Scientist: One residue stands out at this site: an aspartate on a helix of the target, with a leucine and a methionine as its immediate neighbours. The target is the outer membrane protein assembly factor BamE from Candidatus Nitrohelix vancouverensis, and the binder is a nanobody.
Target sequence: MCLALVLCLGLAACGTTGQKFDENLFGSIENGKTTQKEILDMFGPPYQKGLENGDFIWVYEYNKYNLLSGNVSKDLHISFDRDGIVKSHQFMSN
Starting nanobody: QVQLQESGGGLVQAGGSLRLSCAASGSDVSEHVTTWYRQAPGKQREWVATMTRSGSTNYASSVEGRFTLSRDNAKNTVYLQMNSLKPEDTAVYYCNLKKDGVDYWGQGTQVTVSS

Computed backbone of the complex, before any changes:
Amino acid sequence: MCLALVLCLGLAACGTTGQKFDENLFGSIENGKTTQKEILDMFGPPYQKGLENGDFIWVYEYNKYNLLSGNVSKDLHISFDRDGIVKSHQFMSN
Amino acid sequence: QVQLQESGGGLVQAGGSLRLSCAASGSDVSEHVTTWYRQAPGKQREWVATMTRSGSTNYASSVEGRFTLSRDNAKNTVYLQMNSLKPEDTAVYYCNLKKDGVDYWGQGTQVTVSS
């Protein structure tokens, strides 16, 4: 087997993107009540910010890549109305 | 530098009450999400309760109806009122303050509930 294959696997074997966030806090998010500031307090700055149909979207993402133990993928998507109040939120994990 | 000090733990008989305090210095508790965790020997840390900056509270099902979070901004202190205590509530209780995703922890206070 080539040395290049081993080096590629070694370089791609481990990695982390995003930042861990505390899943226990999801129950404290109240649609129609929780503010952007409270979300910032709970989870810190979002990984991405965007717009969807005129609503502000914040995305929190945590991915950990490990060929030996498997991958971790966790995403929290939050939409806000124009007043900065949570309109909806969705958590997805593998 | 933010520092937290828990107090109010101790030995109490089942059915009794304790009030834990978490006094902060170096930052205002009113600017943080407050969470209490607990850890019994040999067990993983367990989430107990959270109070948001606006004062909304959420509790673990095992303590809901028995524990109450509150905050005194003038004393820069968060409280956990624990009523109807059970032996399974025995643990070290940790106060956590979180702001902008940054955690601050105290050293914990021991609660022991005897049957």
């Amino acid at each position: 087997m080539c040395l290049a294959l081993v080096l590629c696997l070694g370089l791609a074997a481990c990695g982390t993107t995003g930042q861990k966030f505390d899943e226990n806090l999801f129950g404290s998010i109240e649609n129609g009540k929780t503010t952007q500031k409270e979300i910032l307090d709970m989870f810190g700055p979002p990984y991405q910010k965007g717009l969807e149909n005129g609503d502000f979207i914040w995305v929190y993402e945590y991915n950990k890549y490990n060929l030996l133990s498997g991958n971790v993928s966790k995403d929290l998507h939050i939409s806000f109305d124009r007043d900065g109040i949570v309109k909806s939120h969705q958590f997805m994990s593998n | 530098q933010v520092q937290l000090q828990e107090s109010g733990g101790g030995l109490v008989q089942a059915g009794g009450s304790l009030r834990l305090s978490c006094a902060a210095s170096g930052s205002d508790v009113s600017e943080h999400v407050t969470t209490w965790y607990r850890q019994a020997p040999g067990k993983q840390r367990e989430w107990v309760a959270t109070m948001t900056r606006s004062g909304s509270t959420n509790y673990a099902s095992s303590v809901e109806g028995r524990f109450t979070l509150s905050r005194d901004n003038a004393k820069n202190t968060v409280y956990l009122q624990m009523n109807s205590l059970k032996p399974e509530d025995t643990a070290v209780y940790y106060c956590n303050l979180k702001k902008d995703g940054v955690d601050y922890w105290g050293q914990g206070t021991q609660v022991t509930v005897s049957s």
How does the nanobody meet that aspartate?

Colleague: It is Asp41 of the target, counting straight along each chain as shown. On the nanobody, Val33 in CDR1 lies against it, Arg53 in CDR2 forms a salt bridge with it, and the backbone of Gly101 in CDR3 hydrogen-bonds with the backbone of target Leu40 and Asp41. Asp100, also in CDR3, brings a like charge close to it while pairing with target Lys37. Nothing here is measured: the structures are predicted, and a model scores those interfaces to say whether binding changes.

Scientist: Trial 1 is p.Val33Lys + p.Arg53Tyr + p.Lys98Glu. Does binding to the target go down?

Colleague: Yes, the prediction is that it goes down, so the starting design remains the parent. Val33 covers target Asp41 and Met42, Arg53 pairs with Asp41 and lies along Lys37, and Lys98 in CDR3 rests on Leu25 and Met42. The variant's pose is too uncertain to read new contacts from. Losing Arg53's charge pairing probably hurts, but three swaps together can't be separated.

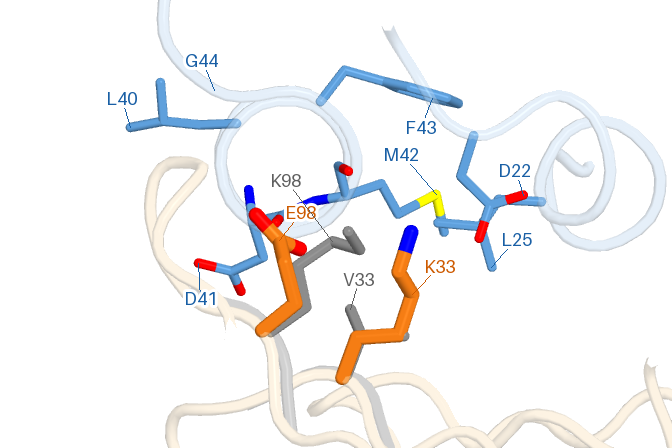
Close-up of p.Val33Lys and p.Lys98Glu laid onto the earlier design's pose, with the old side chains gray, the new ones orange, and target residues including Leu25, Asp41 and Met42 blue. Throughout, dashed lines are the polar contacts of just the one model drawn; only those that persist from model to model count as bonds in the text.

Scientist: What affinity change is expected for trial 2, p.Glu31Tyr + p.Gly101Glu?

Colleague: A decrease, by the model's estimate, and the parent stays. Glu31, in CDR1, only grazes target Asp41. Gly101 does more, through its backbone pairing with Leu40 and Asp41. No reliable pose shows what replaces these contacts. My inference is that a side chain at 101 adds bulk where glycine has none, though Tyr31 may share the blame.

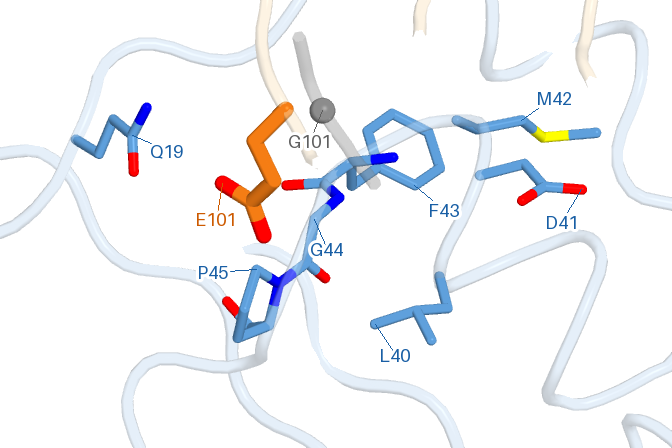
Close-up of p.Gly101Glu laid onto the earlier design's pose, near target Leu40, Asp41 and Pro45.

Scientist: Would ordering trial 3, p.Glu31Asp + p.Arg53Ser, give me a better binder than the parent?

Colleague: Yes, a better binder is predicted, and this pair becomes the parent. The contacts don't explain why. Arg53 gives up its salt bridge with target Asp41, and Ser53 only brushes Lys37, Glu38 and Asp41. Asp31 lightly touches Lys37 and Asp41. Elsewhere, Thr52 in CDR2 shifts its packing from Met42 to Glu38, Val33 loses Met42, and Asp100 loses its salt bridge with Lys37. On paper that is mostly loss, so the gain stays unexplained and belongs to the pair.

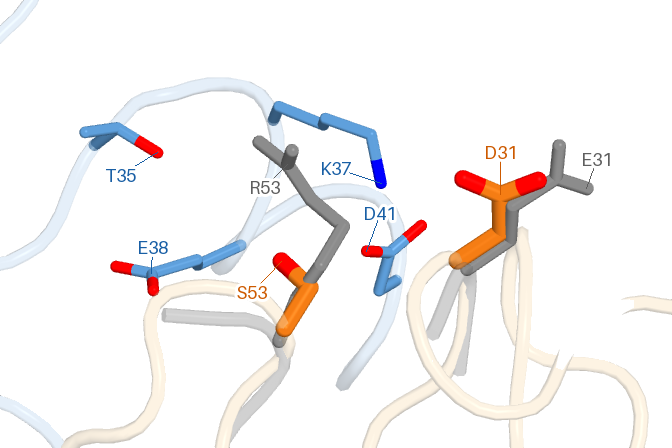
Close-up of p.Arg53Ser and p.Glu31Asp, with target Lys37, Glu38 and Asp41.

Scientist: Up, down or flat: how does trial 4, p.Lys98Leu, affect binding?

Colleague: Down, and by a large margin in the prediction; the parent is unchanged. In the parent, Lys98 lies across target Leu25, Asp41 and Met42. Leucine could still suit the two greasy residues, but it has no positive charge to set beside Asp41, which is a likely part of the loss. The variant's own pose isn't dependable, but this is a single swap, so the drop belongs to position 98.

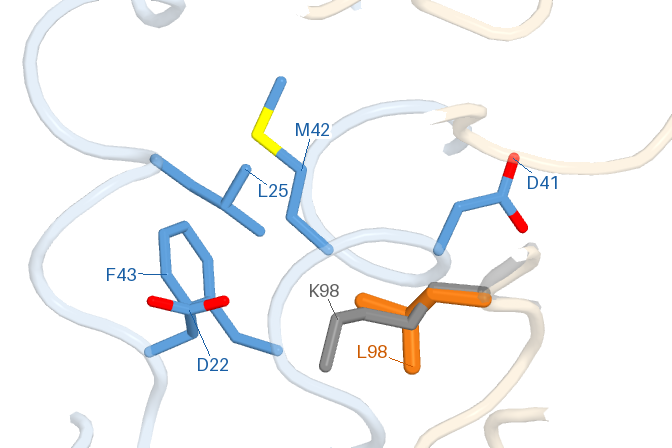
Close-up of p.Lys98Leu laid onto the earlier design's pose, with target Leu25, Asp41 and Met42.

Scientist: Trial 5 is p.Thr52Asp + p.Ser56Glu + p.Gly101Arg. Is that a stronger binder than the parent, or a weaker one?

Colleague: A much weaker one, as modelled, so the parent holds. Thr52 hydrogen-bonds to target Glu38 and packs on it, Ser56, also in CDR2, sits lightly by Glu30, and Gly101 keeps its backbone pairing with Leu40 and Asp41. The new contacts can't be trusted. Two added acids facing Glu38 and Glu30 should repel them, though Arg101 changes at the same time.

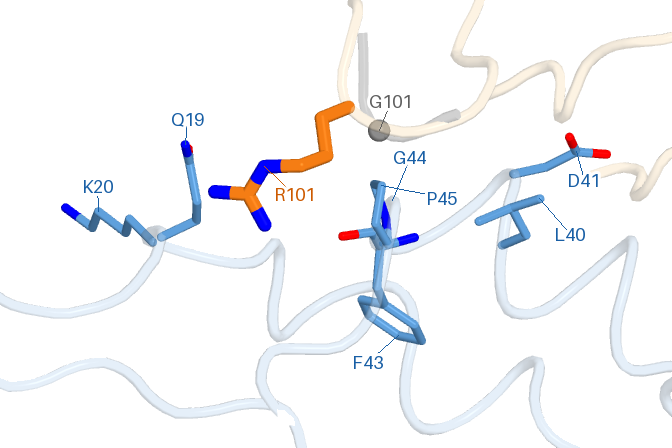
Close-up of p.Gly101Arg laid onto the earlier design's pose, near target Leu40, Asp41 and Pro45.

Scientist: Statement: trial 6, p.Ser53Lys + p.Gly101Val, would impair recognition of the target. True?

Colleague: True; the model expects recognition to be badly impaired, and the parent stays. Here the new contacts are readable. Lys53 does form a salt bridge with target Asp41, but it also sits near the like charge of Lys37. Val101 packs on Pro45, and the backbone pairing with Leu40 and Asp41 is gone. Thr52 loses Glu38, and so does the backbone of Ser54. Val33 regains Met42 and Asp100 regains Lys37, yet the total is poor. The lost hydrogen bonds probably outweigh the new charge pair.

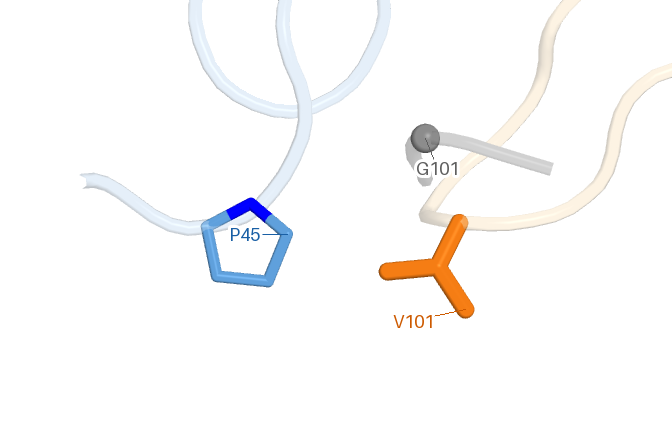
Close-up of p.Gly101Val with the old binder laid onto the new pose, beside target Pro45.

Scientist: Trial 7 is p.Ser53Arg + p.Lys98Val. Does binding go down here?

Colleague: Yes, far down in the prediction, and the parent is kept. Arg53 is the residue the starting design had, now replacing a serine that only skims target Lys37, Glu38 and Asp41. Lys98 is the busier position, covering Leu25, Asp41 and Met42. Valine is shorter and uncharged, so it probably covers less there. Without a trustworthy pose, the split between the two swaps is unknown.

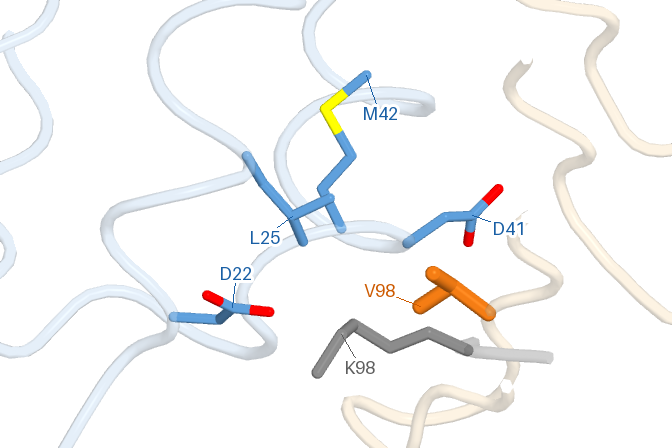
Close-up of p.Lys98Val, with target Leu25, Asp41 and Met42.

Scientist: And the expected affinity change for trial 8, p.Ser53Leu + p.Lys98Arg?

Colleague: A large decrease, on the model's reckoning; the parent survives. Arginine keeps the positive charge beside target Asp41, so charge alone can't be all that position 98 needs. Its larger head group may fit less well against Leu25 and Met42. Equally, Leu53 puts a greasy side chain among the charged Lys37, Glu38 and Asp41. The pose is too unsure to decide between them.

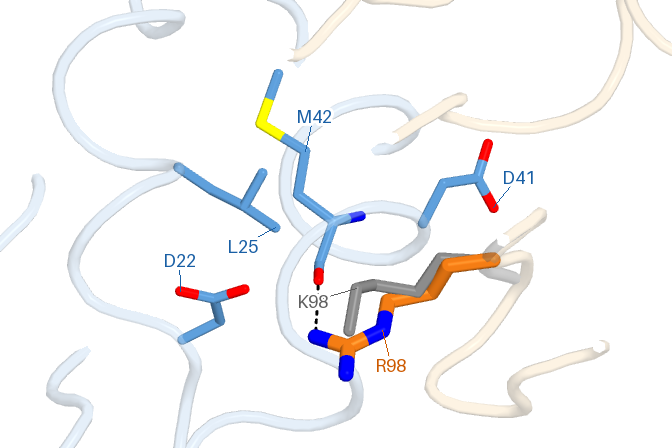
Close-up of p.Lys98Arg, with target Leu25, Asp41 and Met42.

Scientist: Would ordering trial 9, p.Ser54Lys + p.Gly101Lys, get me a better binder?

Colleague: No, a much worse one is predicted, so the parent stands. Ser54, in CDR2, hydrogen-bonds to target Glu38 through both its side chain and its backbone. A lysine there should suit Glu38 by charge, so the more likely problem is bulk at 101, where glycine's backbone meets Leu40 and Asp41. That is only an inference, as no clear pose supports it.

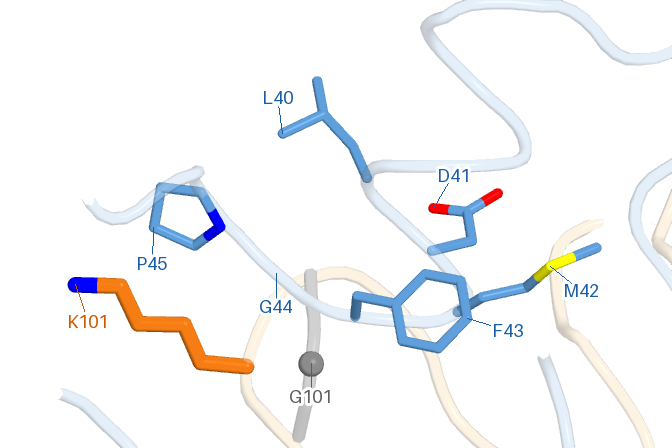
Close-up of p.Gly101Lys, near target Leu40, Asp41 and Pro45.

Scientist: Trial 10 is p.Ser56Glu alone. Up, down or flat?

Colleague: Down, strongly, according to the prediction, and the parent remains. Ser56 makes only light contact with target Glu30. Glutamate most likely sets one negative charge against another. The new pose is unclear, but with nothing else changed, this swap accounts for the whole drop.

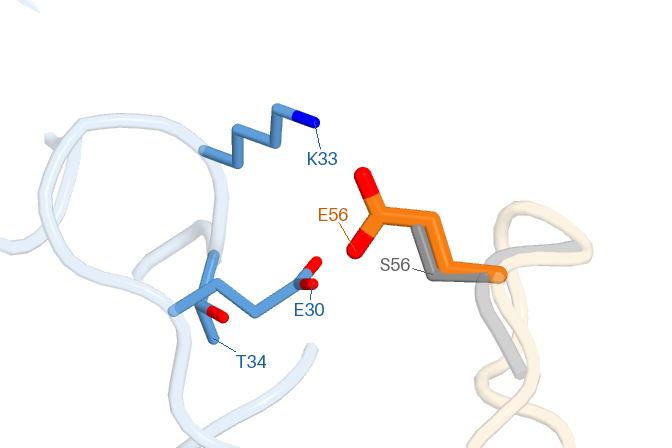
Close-up of p.Ser56Glu laid onto the earlier design's pose, with target Glu30, Lys33 and Thr34.

Scientist: Trial 11 is p.Val33Ala + p.Lys98Arg. Stronger than the parent, or weaker?

Colleague: Far weaker, in the model's view; no change of parent. Val33 packs on target Asp41, and alanine is smaller, so it probably covers less. Arg98 again replaces the lysine that spans Leu25, Asp41 and Met42. Each time arginine is tried at 98 it has company, so its own effect is never isolated, and this pose can't be relied on either.

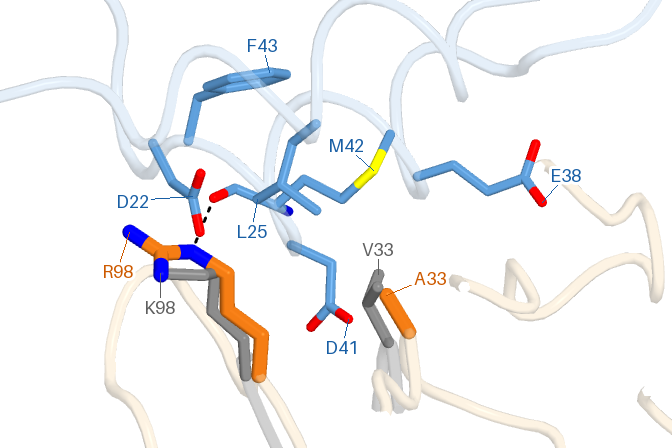
Close-up of p.Lys98Arg and p.Val33Ala, with target Leu25, Asp41 and Met42.

Scientist: Statement: trial 12, p.Val33Tyr + p.Lys99His + p.Asp100Asn, would impair recognition. True?

Colleague: True, and severely so by prediction; the parent carries on. The old contacts don't account for it. Lys99, in CDR3, barely reaches target Asp41, and Asn100 removes a negative charge that sits near it, which ought to help if anything. Tyr33 is much bulkier than the valine packed on Asp41, so it is a suspect, but no more than that without a firm pose.

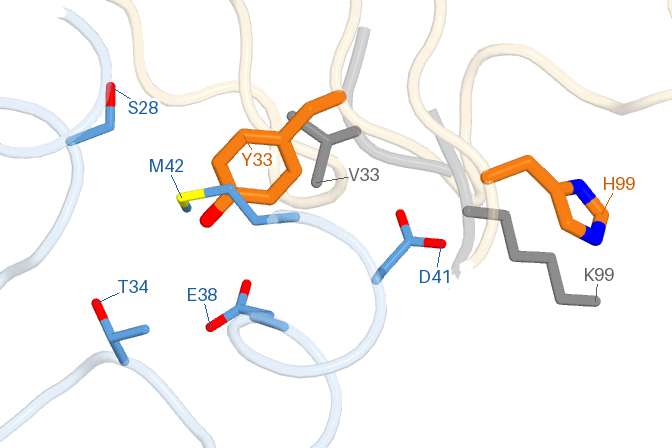
Close-up of p.Val33Tyr and p.Lys99His, with target Glu38, Asp41 and Met42.

Scientist: Trial 13 takes position 100 by itself: p.Asp100Gly. Does binding go down?

Colleague: No, it is predicted to go up instead, and this becomes the parent. Asp100 holds its negative charge close to target Asp41. Glycine removes that charge, and the backbone at 100 now hydrogen-bonds to Asp41. Val33 also recovers its packing on Met42. Relief of the repulsion is the likely reason, and as a lone swap it earns the credit.

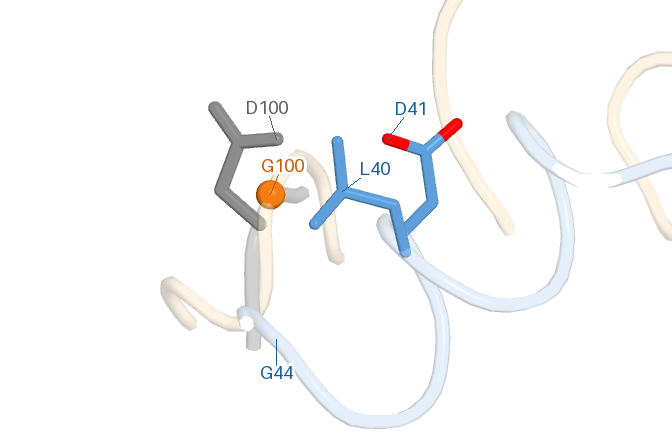
Close-up of p.Asp100Gly, with target Leu40, Asp41 and Gly44.

Scientist: What affinity change is expected for trial 14, p.Val33Thr + p.Ser54Arg + p.Gly100Arg?

Colleague: An increase, the model says, and the trio becomes the parent. Arg54 makes salt bridges with target Glu30 and Glu38, its side chain hydrogen-bonds to the backbone of Lys33, and its own backbone keeps the bond to Glu38. Arg100 packs on Leu40 and retains the backbone bond to Asp41. Thr33 still packs on Met42 but no longer on Asp41, and Asn58 in CDR2 loses its packing on Ser28. Arg54's positive charge between two acids is the most plausible source of the gain, though the trio isn't separated.

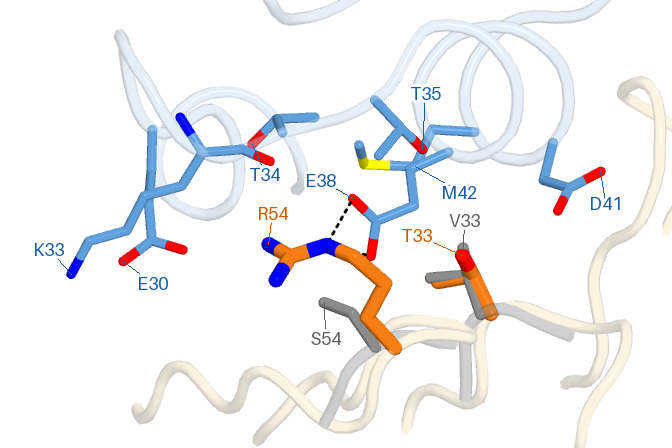
Close-up of p.Ser54Arg and p.Val33Thr, with target Glu30, Lys33, Glu38 and Met42.

Scientist: Would ordering trial 15, p.Asn58Ser, improve on that?

Colleague: No, a worse binder is predicted, and the parent is retained. The Asn58 side chain hydrogen-bonds to the backbone of target Gly27 and packs on that residue. Ser58 hydrogen-bonds to Ser28 instead. Serine is shorter, which probably costs it the hold on Gly27.

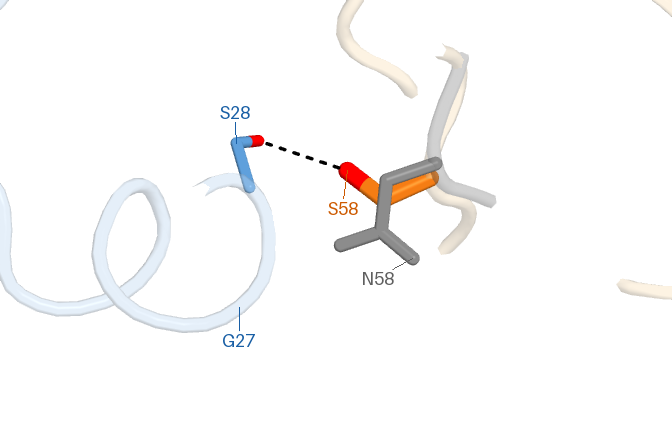
Close-up of p.Asn58Ser, with target Gly27 and Ser28.

Scientist: Up, down or flat for trial 16, p.Ser53Asp + p.Lys99His + p.Arg100Lys?

Colleague: Down, and steeply, in the model's estimate, so the parent is again kept. Ser53 lies near target Glu38 and Asp41, where a new acid would likely be repelled. Lys99 only grazes Asp41, and Arg100 packs on Leu40, with its backbone bonded to Asp41. The variant's pose is unconvincing, so the three swaps can't be ranked.

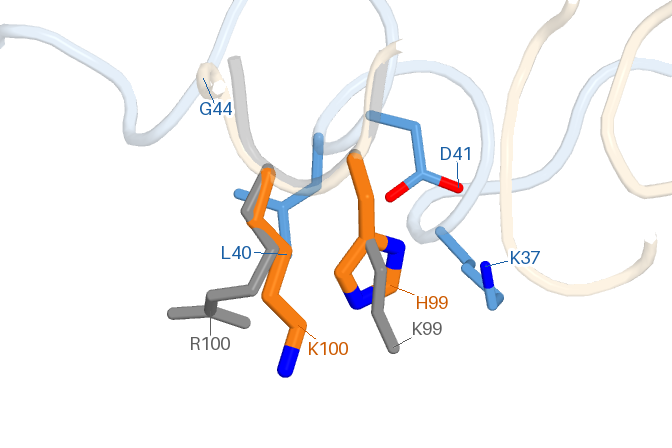
Close-up of p.Arg100Lys and p.Lys99His laid onto the earlier design's pose, with target Lys37, Leu40 and Asp41.

Scientist: That completes the trials. Which design is best overall?

Colleague: The parent from trial 14. It carries p.Glu31Asp + p.Val33Thr + p.Arg53Ser + p.Ser54Arg + p.Asp100Arg relative to the start, and is predicted to bind far better. Confidence in its modelled interface is moderate.
Final nanobody: QVQLQESGGGLVQAGGSLRLSCAASGSDVSDHTTTWYRQAPGKQREWVATMTSRGSTNYASSVEGRFTLSRDNAKNTVYLQMNSLKPEDTAVYYCNLKKRGVDYWGQGTQVTVSS

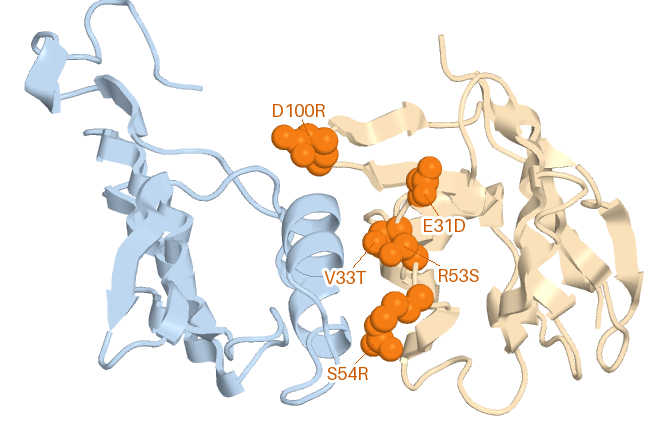
The whole final complex, target pale blue and nanobody pale orange, with the side chains that differ from the start as orange spheres.

Scientist: So what does this target want from a binder?

Colleague: The predictions favor positive charge beside its acids and little bulk where backbones meet. Position 98 wants lysine, across target Leu25, Asp41 and Met42: leucine fails alone, and glutamate, valine and arginine fail in company. Position 101 wants glycine, since all four replacements lose, though always alongside other swaps. At 54, arginine fits between Glu30 and Glu38, with the caveat that it arrives in a trio.

At 58, keep asparagine for Gly27. At 56, keep a small polar residue such as serine, because glutamate alone is very costly near Glu30. Thr52 serves Glu38, and its one replacement, aspartate, loses in a trio. At 100, glycine clearly beats aspartate; arginine is in the best design, but its own share is unknown. Position 33 accepts valine or threonine, while lysine, alanine and tyrosine appear only in losing groups. Serine at 53 outlasts every alternative, for reasons the contacts don't show.

Above all, avoid new acids facing Glu30, Glu38 or Asp41. Asp31 is no exception to that: in the final model its backbone hydrogen-bonds to Lys37. Tyr37, Trp47 and Thr50 also touch the target, at Asp22, Asn24 and Leu25, but no trial tests them.